# Side-chain replacements in a minibinder against anhydro-N-acetylmuramic acid kinase

The target was anhydro-N-acetylmuramic acid kinase from Gammaproteobacteria.

Target sequence: MLPQPQLETKRLVLRPFTLSDSEIVAKLAGDKRITDMTANIPHPYELNMAKTWIATHQAQWESGKGVVYAVTLKSDQQLIGTVSFPSIEEGVGVLGYWIGVPYWGNGYAFEASRTLVDFAKEHLGMKYLEVMHLEENQQSQSVIRKLGVEYTDTRTNRMQGKDRRVKYYRSAL

Starting binder sequence: QNFDESSSDYRYLRAIVAAAVAIYRELAADADGDEKAELRQYALNSFEFSFGDRFRRKDGDLFEYFKEVLRERLNQ

Co-folded model of the target and the binder:
Amino acid sequence: MLPQPQLETKRLVLRPFTLSDSEIVAKLAGDKRITDMTANIPHPYELNMAKTWIATHQAQWESGKGVVYAVTLKSDQQLIGTVSFPSIEEGVGVLGYWIGVPYWGNGYAFEASRTLVDFAKEHLGMKYLEVMHLEENQQSQSVIRKLGVEYTDTRTNRMQGKDRRVKYYRSAL
Amino acid sequence: QNFDESSSDYRYLRAIVAAAVAIYRELAADADGDEKAELRQYALNSFEFSFGDRFRRKDGDLFEYFKEVLRERLNQ
């Protein structure tokens, strides 16, 4: 298995997380504005939850069933968020991302997501892109629009014992 | 329950559980009993949050099996 490669954009470096990222991940992901809009991040989000999450990334990469990138600024190497395919199955990649609140409004989520999608198409055999987000998550709607992924339907998902409305999108690459 | 242990989903969840156990053991090495209990609950919650929705829709019996494997290994 080849190592997970580093990727670059105009302003960003996408690299694997290391456990040394855990404090910043917990700080950024733990903001209620992020945890309220993502179904898979509990609140409070604590340091040891971040460590446990990071520890699974190598197994995801080695299996070919997922890939997770830390999103960092080229200018100062600051960790600002993540972009990932938590699921790659039978050529279908499910995109996930979040950007820390201080870094919103700069187009970073789209810049990172476009680059990861291109990498997965060219190197990971991905043929379809799926994205989903909580219905109320307006920031995700903007990124999905820019990526050009087509709306399919809205579903009620049981998540942590509660019903949540989730919008689904899918397009061929 | 007889699972296909050669399936890619089985091997994937096994690898994820192994990683979760490994990091728990590293974090718990100097922890007291209350801290260990808390770390075990964090590992179980992280597994549930990261994989539960996806795998319950796909193969809920397999997911519950590996959740129990994780629970058992965390208590060893």

No laboratory measurements underlie the structures or binding outcomes described here; all are computed predictions.

## 1. Variant F49Q

Following F49Q, predicted binding to the target was reduced. Phe49, on the binder's second helix, had rested against target Pro42 and Gln160, whereas the glutamine variant could not be placed reliably. Proline offers a nonpolar surface, which a polar amide probably covered less well. The starting design remained the parent sequence, meaning the best design so far and the base for the next replacement.

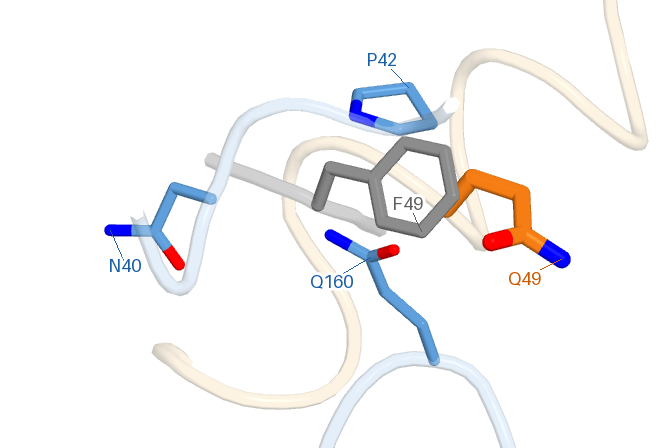
F49Q near target Asn40, Pro42 and Gln160, with the old side chain in gray, the new one in orange and target residues in blue. Throughout, dashed lines are the polar contacts of just the one model drawn; the discussion ignores those that don't recur across predictions.

## 2. Variant E38R

E38R was predicted to make a looser binder than the parent sequence. Binder Glu38, on the second helix, had sat near the similarly charged target Glu46, so a positive side chain might have seemed a natural fit. Yet no dependable bound arrangement emerged, and the contacts did not explain why. The parent kept Glu38.

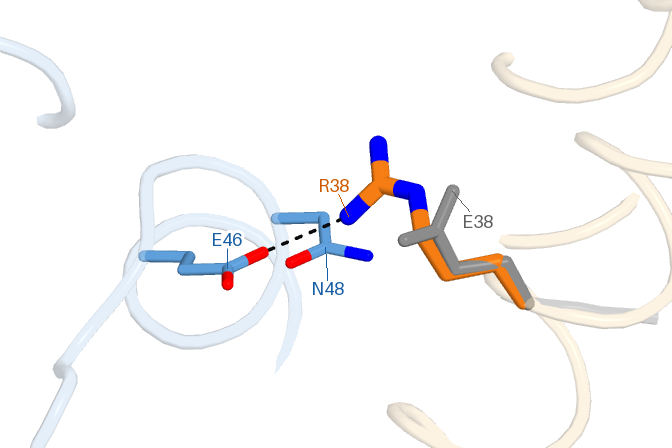
E38R with target Glu46 and Asn48.

## 3. Variant S50Q

What S50Q did, basically, was boost predicted binding. Ser50, on the binder's second helix, had only grazed target Trp53. Gln50 lay against that ring and also formed a hydrogen bond with target Thr56. The longer side chain apparently spanned a gap that serine could not, while finding a partner for its polar tip. This variant became the parent sequence.

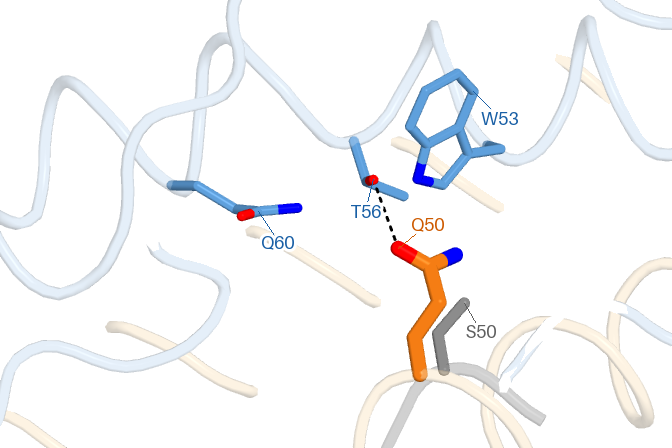
S50Q with target Trp53, Thr56 and Gln60.

## 4. Variant Q50Y

Our calculations indicated that Q50Y strongly disfavored complex formation. Binder Gln50 had engaged target Trp53 and Thr56, but with tyrosine the binder's position became uncertain. Added size alone was evidently not what had helped: a rigid ring may have been too bulky for a space that suited a slender, flexible amide. Gln50 stayed.

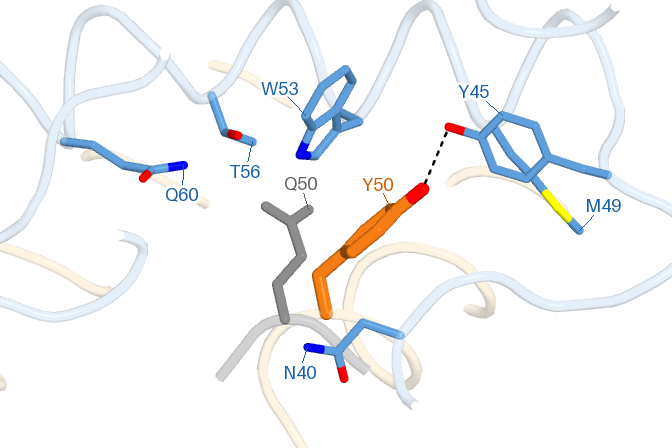
Q50Y among target residues including Met49, Trp53 and Thr56.

## 5. Variant L27F

Predicted affinity after L27F was greatly reduced. In the parent, Leu27 on the binder's first helix leaned on target Lys51. Phenylalanine reached target Leu47 and Asn48 as well, and gains elsewhere included a salt bridge from binder Glu26 to target Lys51.

However, binder Ser8 lost its hydrogen bond to target Lys65, and binder Ile23 and Leu39 came away from target Leu19 and Asn48, respectively. The larger ring may have won local contact at the expense of the overall fit. Leu27 was retained.

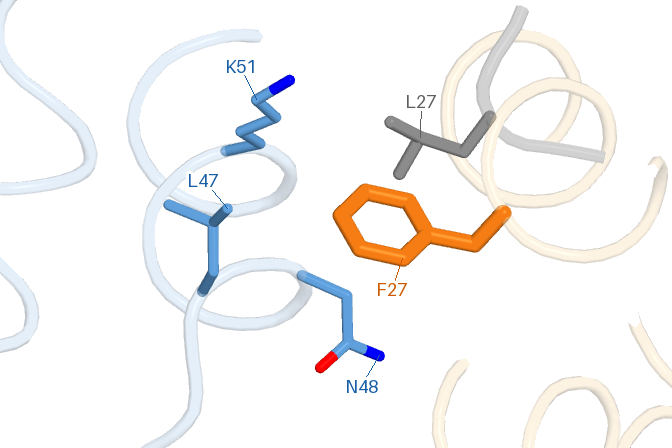
L27F with target Leu47, Asn48 and Lys51.

## 6. Variant I16V

I16V gave a looser binder than the parent sequence, according to the prediction. Both side chains at this first-helix position touched target Thr56, and binder Phe49 even picked up contacts with target Asn40 and Ile41. Valine is one carbon smaller and perhaps filled the space less well, although the contacts offered no clear explanation. The parent kept Ile16.

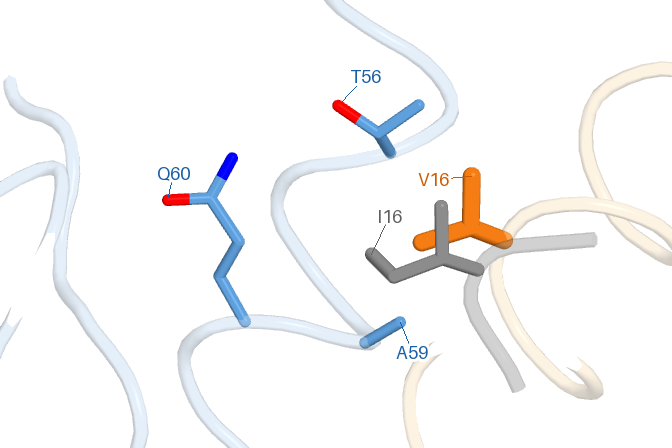
I16V with target Thr56, Ala59 and Gln60.

## 7. Variant D9L

The basic effect of D9L was to reduce predicted binding sharply. Asp9, on the binder's first helix, had formed a salt bridge with target Lys65 while lying near the negative target Glu89. The leucine variant had no trustworthy placement. A neutral side chain removes both attraction and repulsion, so the result suggested that the salt bridge mattered more. Asp9 stayed.

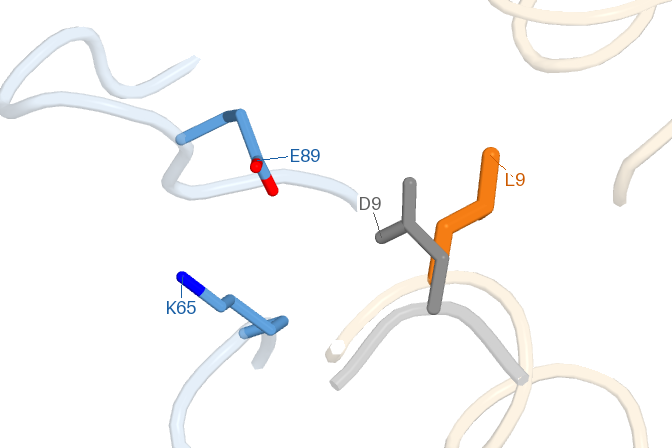
D9L with target Lys65 and Glu89.

## 8. Variant R54T

Our calculations indicated that R54T heavily disfavored complex formation. Arg54, on the binder's second helix, had hydrogen-bonded to the backbone of target Pro86, lain along target Ser87 and formed a salt bridge with target Glu89. With threonine, the bound geometry was unresolved. A short, uncharged side chain presumably could neither reach these partners nor complement the glutamate. Arg54 was retained.

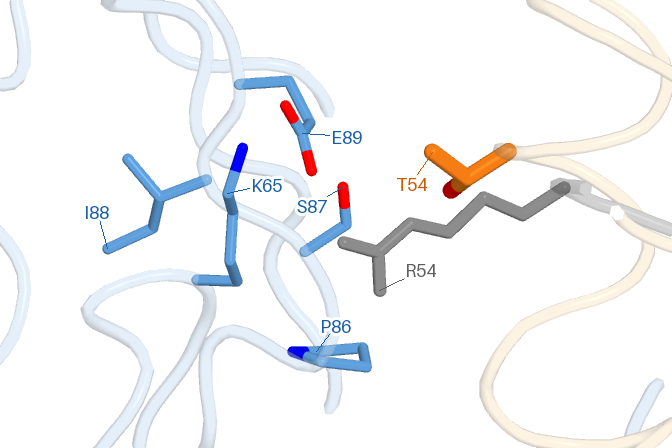
R54T with target Lys65, Pro86, Ser87, Ile88 and Glu89.

## 9. Variant Y12D

Computed affinity after Y12D was far lower. Tyr12, on the binder's first helix, had spread across target Gln60, Ser63 and Lys65, and the aspartate variant yielded no convincing complex. Even polar residues present carbon atoms that a ring can cover. Losing that coverage probably outweighed any attraction between aspartate and the lysine. The parent kept Tyr12.

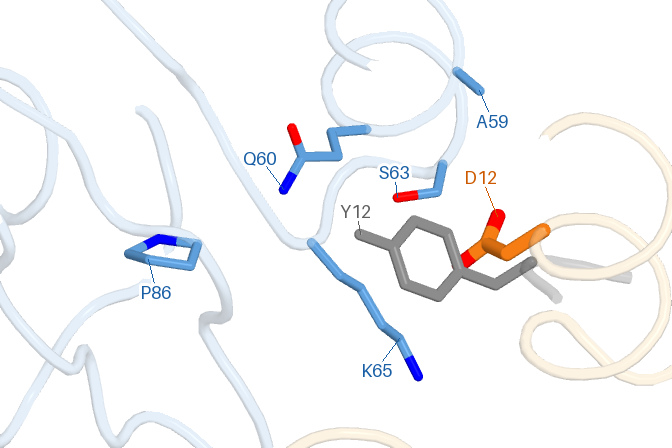
Y12D among target residues including Gln60, Ser63 and Lys65.

## 10. Variant A43Y

A43Y was expected from the modelling to make a much looser binder than the parent sequence. Ala43, on the binder's second helix, had just brushed target Thr52, and the tyrosine variant could not be positioned with confidence. A light contact need not mean there is room to spare, and the ring probably crowded the interface. Ala43 stayed.

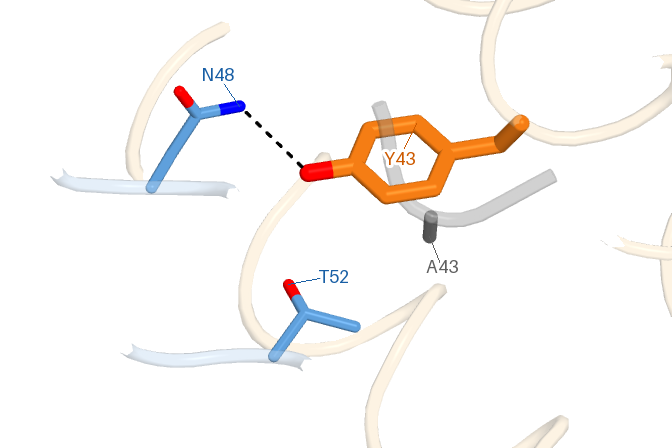
A43Y with target Asn48 and Thr52.

## 11. Variant F49Q on the Gln50 parent

What F49Q did in this background was greatly reduce predicted binding. Binder Gln49 still touched target Pro42, and a backbone hydrogen bond replaced the packing against target Gln160. The binder shifted, however, bringing its Gln50 against target Met49 while its Ser8 and Asp9 lost their bonds to target Lys65. Asp9 also moved away from target Glu89. A polar residue at binder position 49 thus seemed to unsettle even distant contacts. Phe49 was retained.

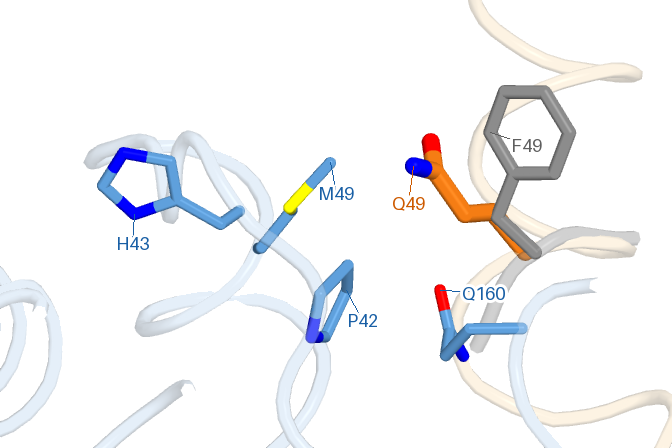
F49Q with target Pro42, His43, Met49 and Gln160, the old binder superimposed on the new pose.

## 12. Variant E38R on the Gln50 parent

Our calculations indicated that E38R now favored complex formation. Binder Glu38 had been close to target Glu46, whereas Arg38 made no persistent target contact, and binder Gln50 lost its packing against target Trp53.

Relief of charge repulsion was a plausible benefit, but it could not be the whole account, since the same replacement had fared worse alongside Ser50. The contacts did not explain that dependence on background. This variant, carrying S50Q and E38R, became the parent sequence.

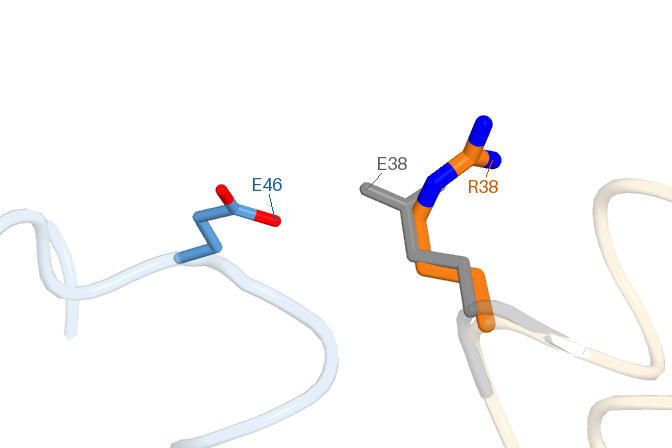
E38R with target Glu46.

## 13. Variant Y42I

Predicted affinity after Y42I was greatly improved. Tyr42, on the binder's second helix, had hydrogen-bonded to target Glu46 and rested on target Asn48 and Met49. Isoleucine gave up the hydrogen bond but kept the packing. Elsewhere, binder Ile23 met target Thr52, and binder Gln50 regained target Trp53. The compact, nonpolar side chain may have let both helices settle more snugly. Y42I joined the parent sequence.

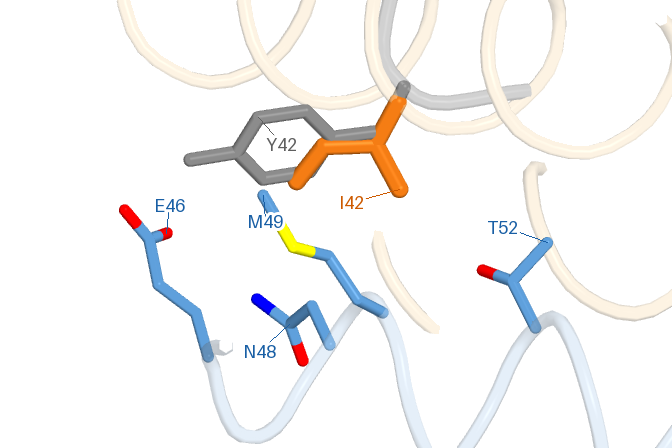
Y42I with target Glu46, Asn48, Met49 and Thr52.

## 14. Variant F49V

Following F49V, predicted binding was essentially unaltered. Binder Phe49 had contacted target Pro42, while valine contacted target Asn40 instead, and binder Ile42 added a contact with target Thr52. Set beside the glutamine results, this suggested that nonpolar character mattered more here than an aromatic ring, although the parents differed. Phe49 stayed.

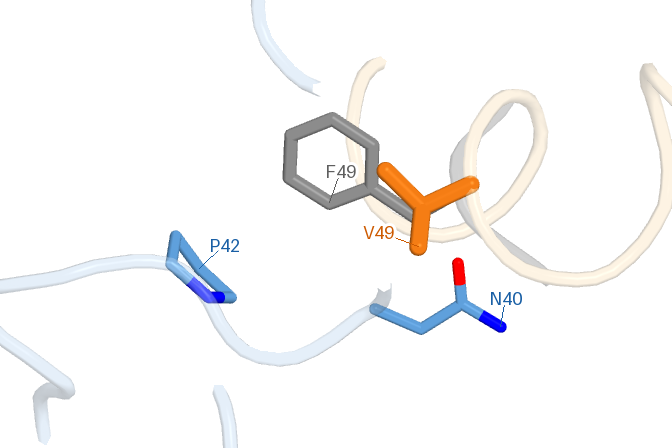
F49V with target Asn40 and Pro42.

## 15. Variant I16L

I16L was predicted to make the binder neither appreciably tighter nor looser than the parent sequence. Like isoleucine in this parent, leucine only skimmed target Thr56, Ala59 and Gln60. Binder Phe51 gained contact with target Thr56, while binder Arg54 lost its packing and salt bridge with target Glu89. The two equally sized side chains appeared interchangeable, with the other changes perhaps offsetting each other. Ile16 was retained.

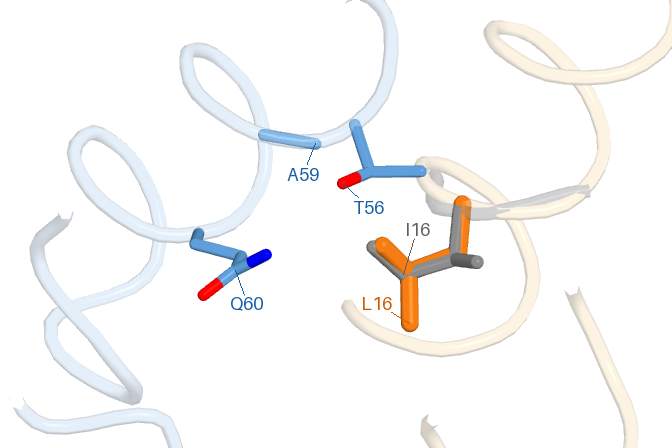
I16L with target Thr56, Ala59 and Gln60.

## 16. Variant Y12F

What Y12F did, basically, was leave predicted binding as it was. Binder Phe12 covered target Gln60, Ser63 and Lys65 just as tyrosine had, and binder Phe51 gained a contact with target Gln60. Together with Y12D, this implied that the ring did the useful work and the hydroxyl was dispensable. The parent kept Tyr12.

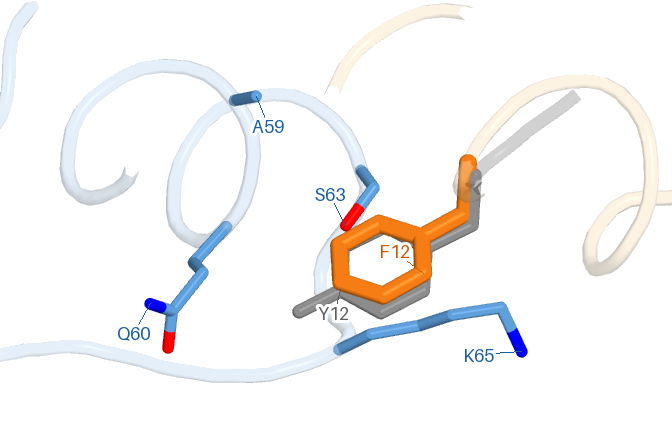
Y12F with target Ala59, Gln60, Ser63 and Lys65.

## 17. Variant I16Y

Our calculations indicated that I16Y strongly disfavored complex formation. Where binder Ile16 had made only glancing contacts, tyrosine pressed against target Thr52 and Thr56, and other first-helix residues gained contacts too. However, binder Ser8 and Tyr12 both lost target Lys65, and binder Gln50 lost target Trp53. As with L27F, a bulky ring seemed to displace more valuable interactions than it created. Ile16 stayed.

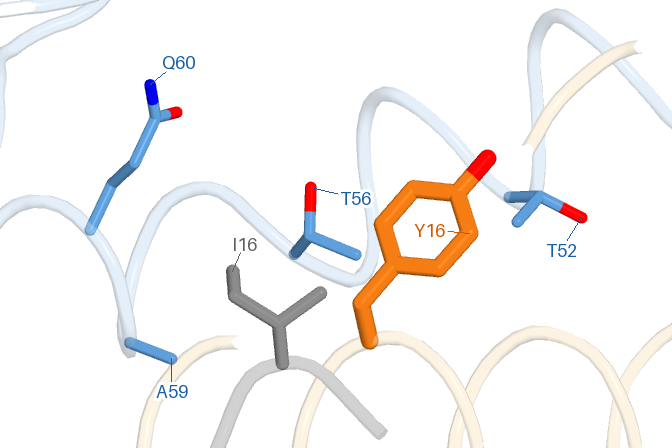
I16Y with target Thr52, Thr56, Ala59 and Gln60.

## The resulting design

The best design overall was variant 13, which combined E38R, Y42I and S50Q and was predicted to bind far better than the start.

Final binder sequence: QNFDESSSDYRYLRAIVAAAVAIYRELAADADGDEKARLRQIALNSFEFQFGDRFRRKDGDLFEYFKEVLRERLNQ

Its interface was modelled with confidence. In this model, binder Arg38 formed a salt bridge with target Glu46, a pairing that had not been steady when the arginine was first carried forward.

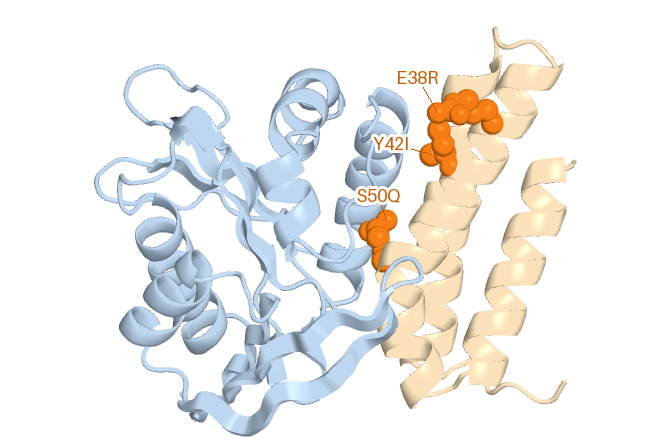
The whole final complex, with the target in pale blue, the binder in pale orange and side chains that differ from the start as orange spheres.

## What this target wants from a binder

On the binder's first helix, the predictions favored an aromatic ring at position 12, either tyrosine or phenylalanine, and an aspartate at position 9 to pair with target Lys65. Binder Ser8 hydrogen-bonded to the same lysine, and several much poorer variants lost that bond. Medium-sized aliphatic side chains suited the positions further along: isoleucine or leucine at 16, and leucine at 27.

On the second helix, they favored isoleucine at 42 against target Asn48 and Met49, a nonpolar residue at 49, and glutamine at 50 to reach target Trp53 and Thr56. Arginine suited position 54, beside target Pro86, Ser87 and Glu89. It also suited position 38, near target Glu46, but only once binder Gln50 was present.

The predictions argued against large rings at binder positions 16, 27, 43 and 50, against valine at 16 or glutamine at 49, and against giving up the ring at 12 or the charged residues at 9 and 54. Overall, they favored side chains that kept both helices seated over those that merely added local contact.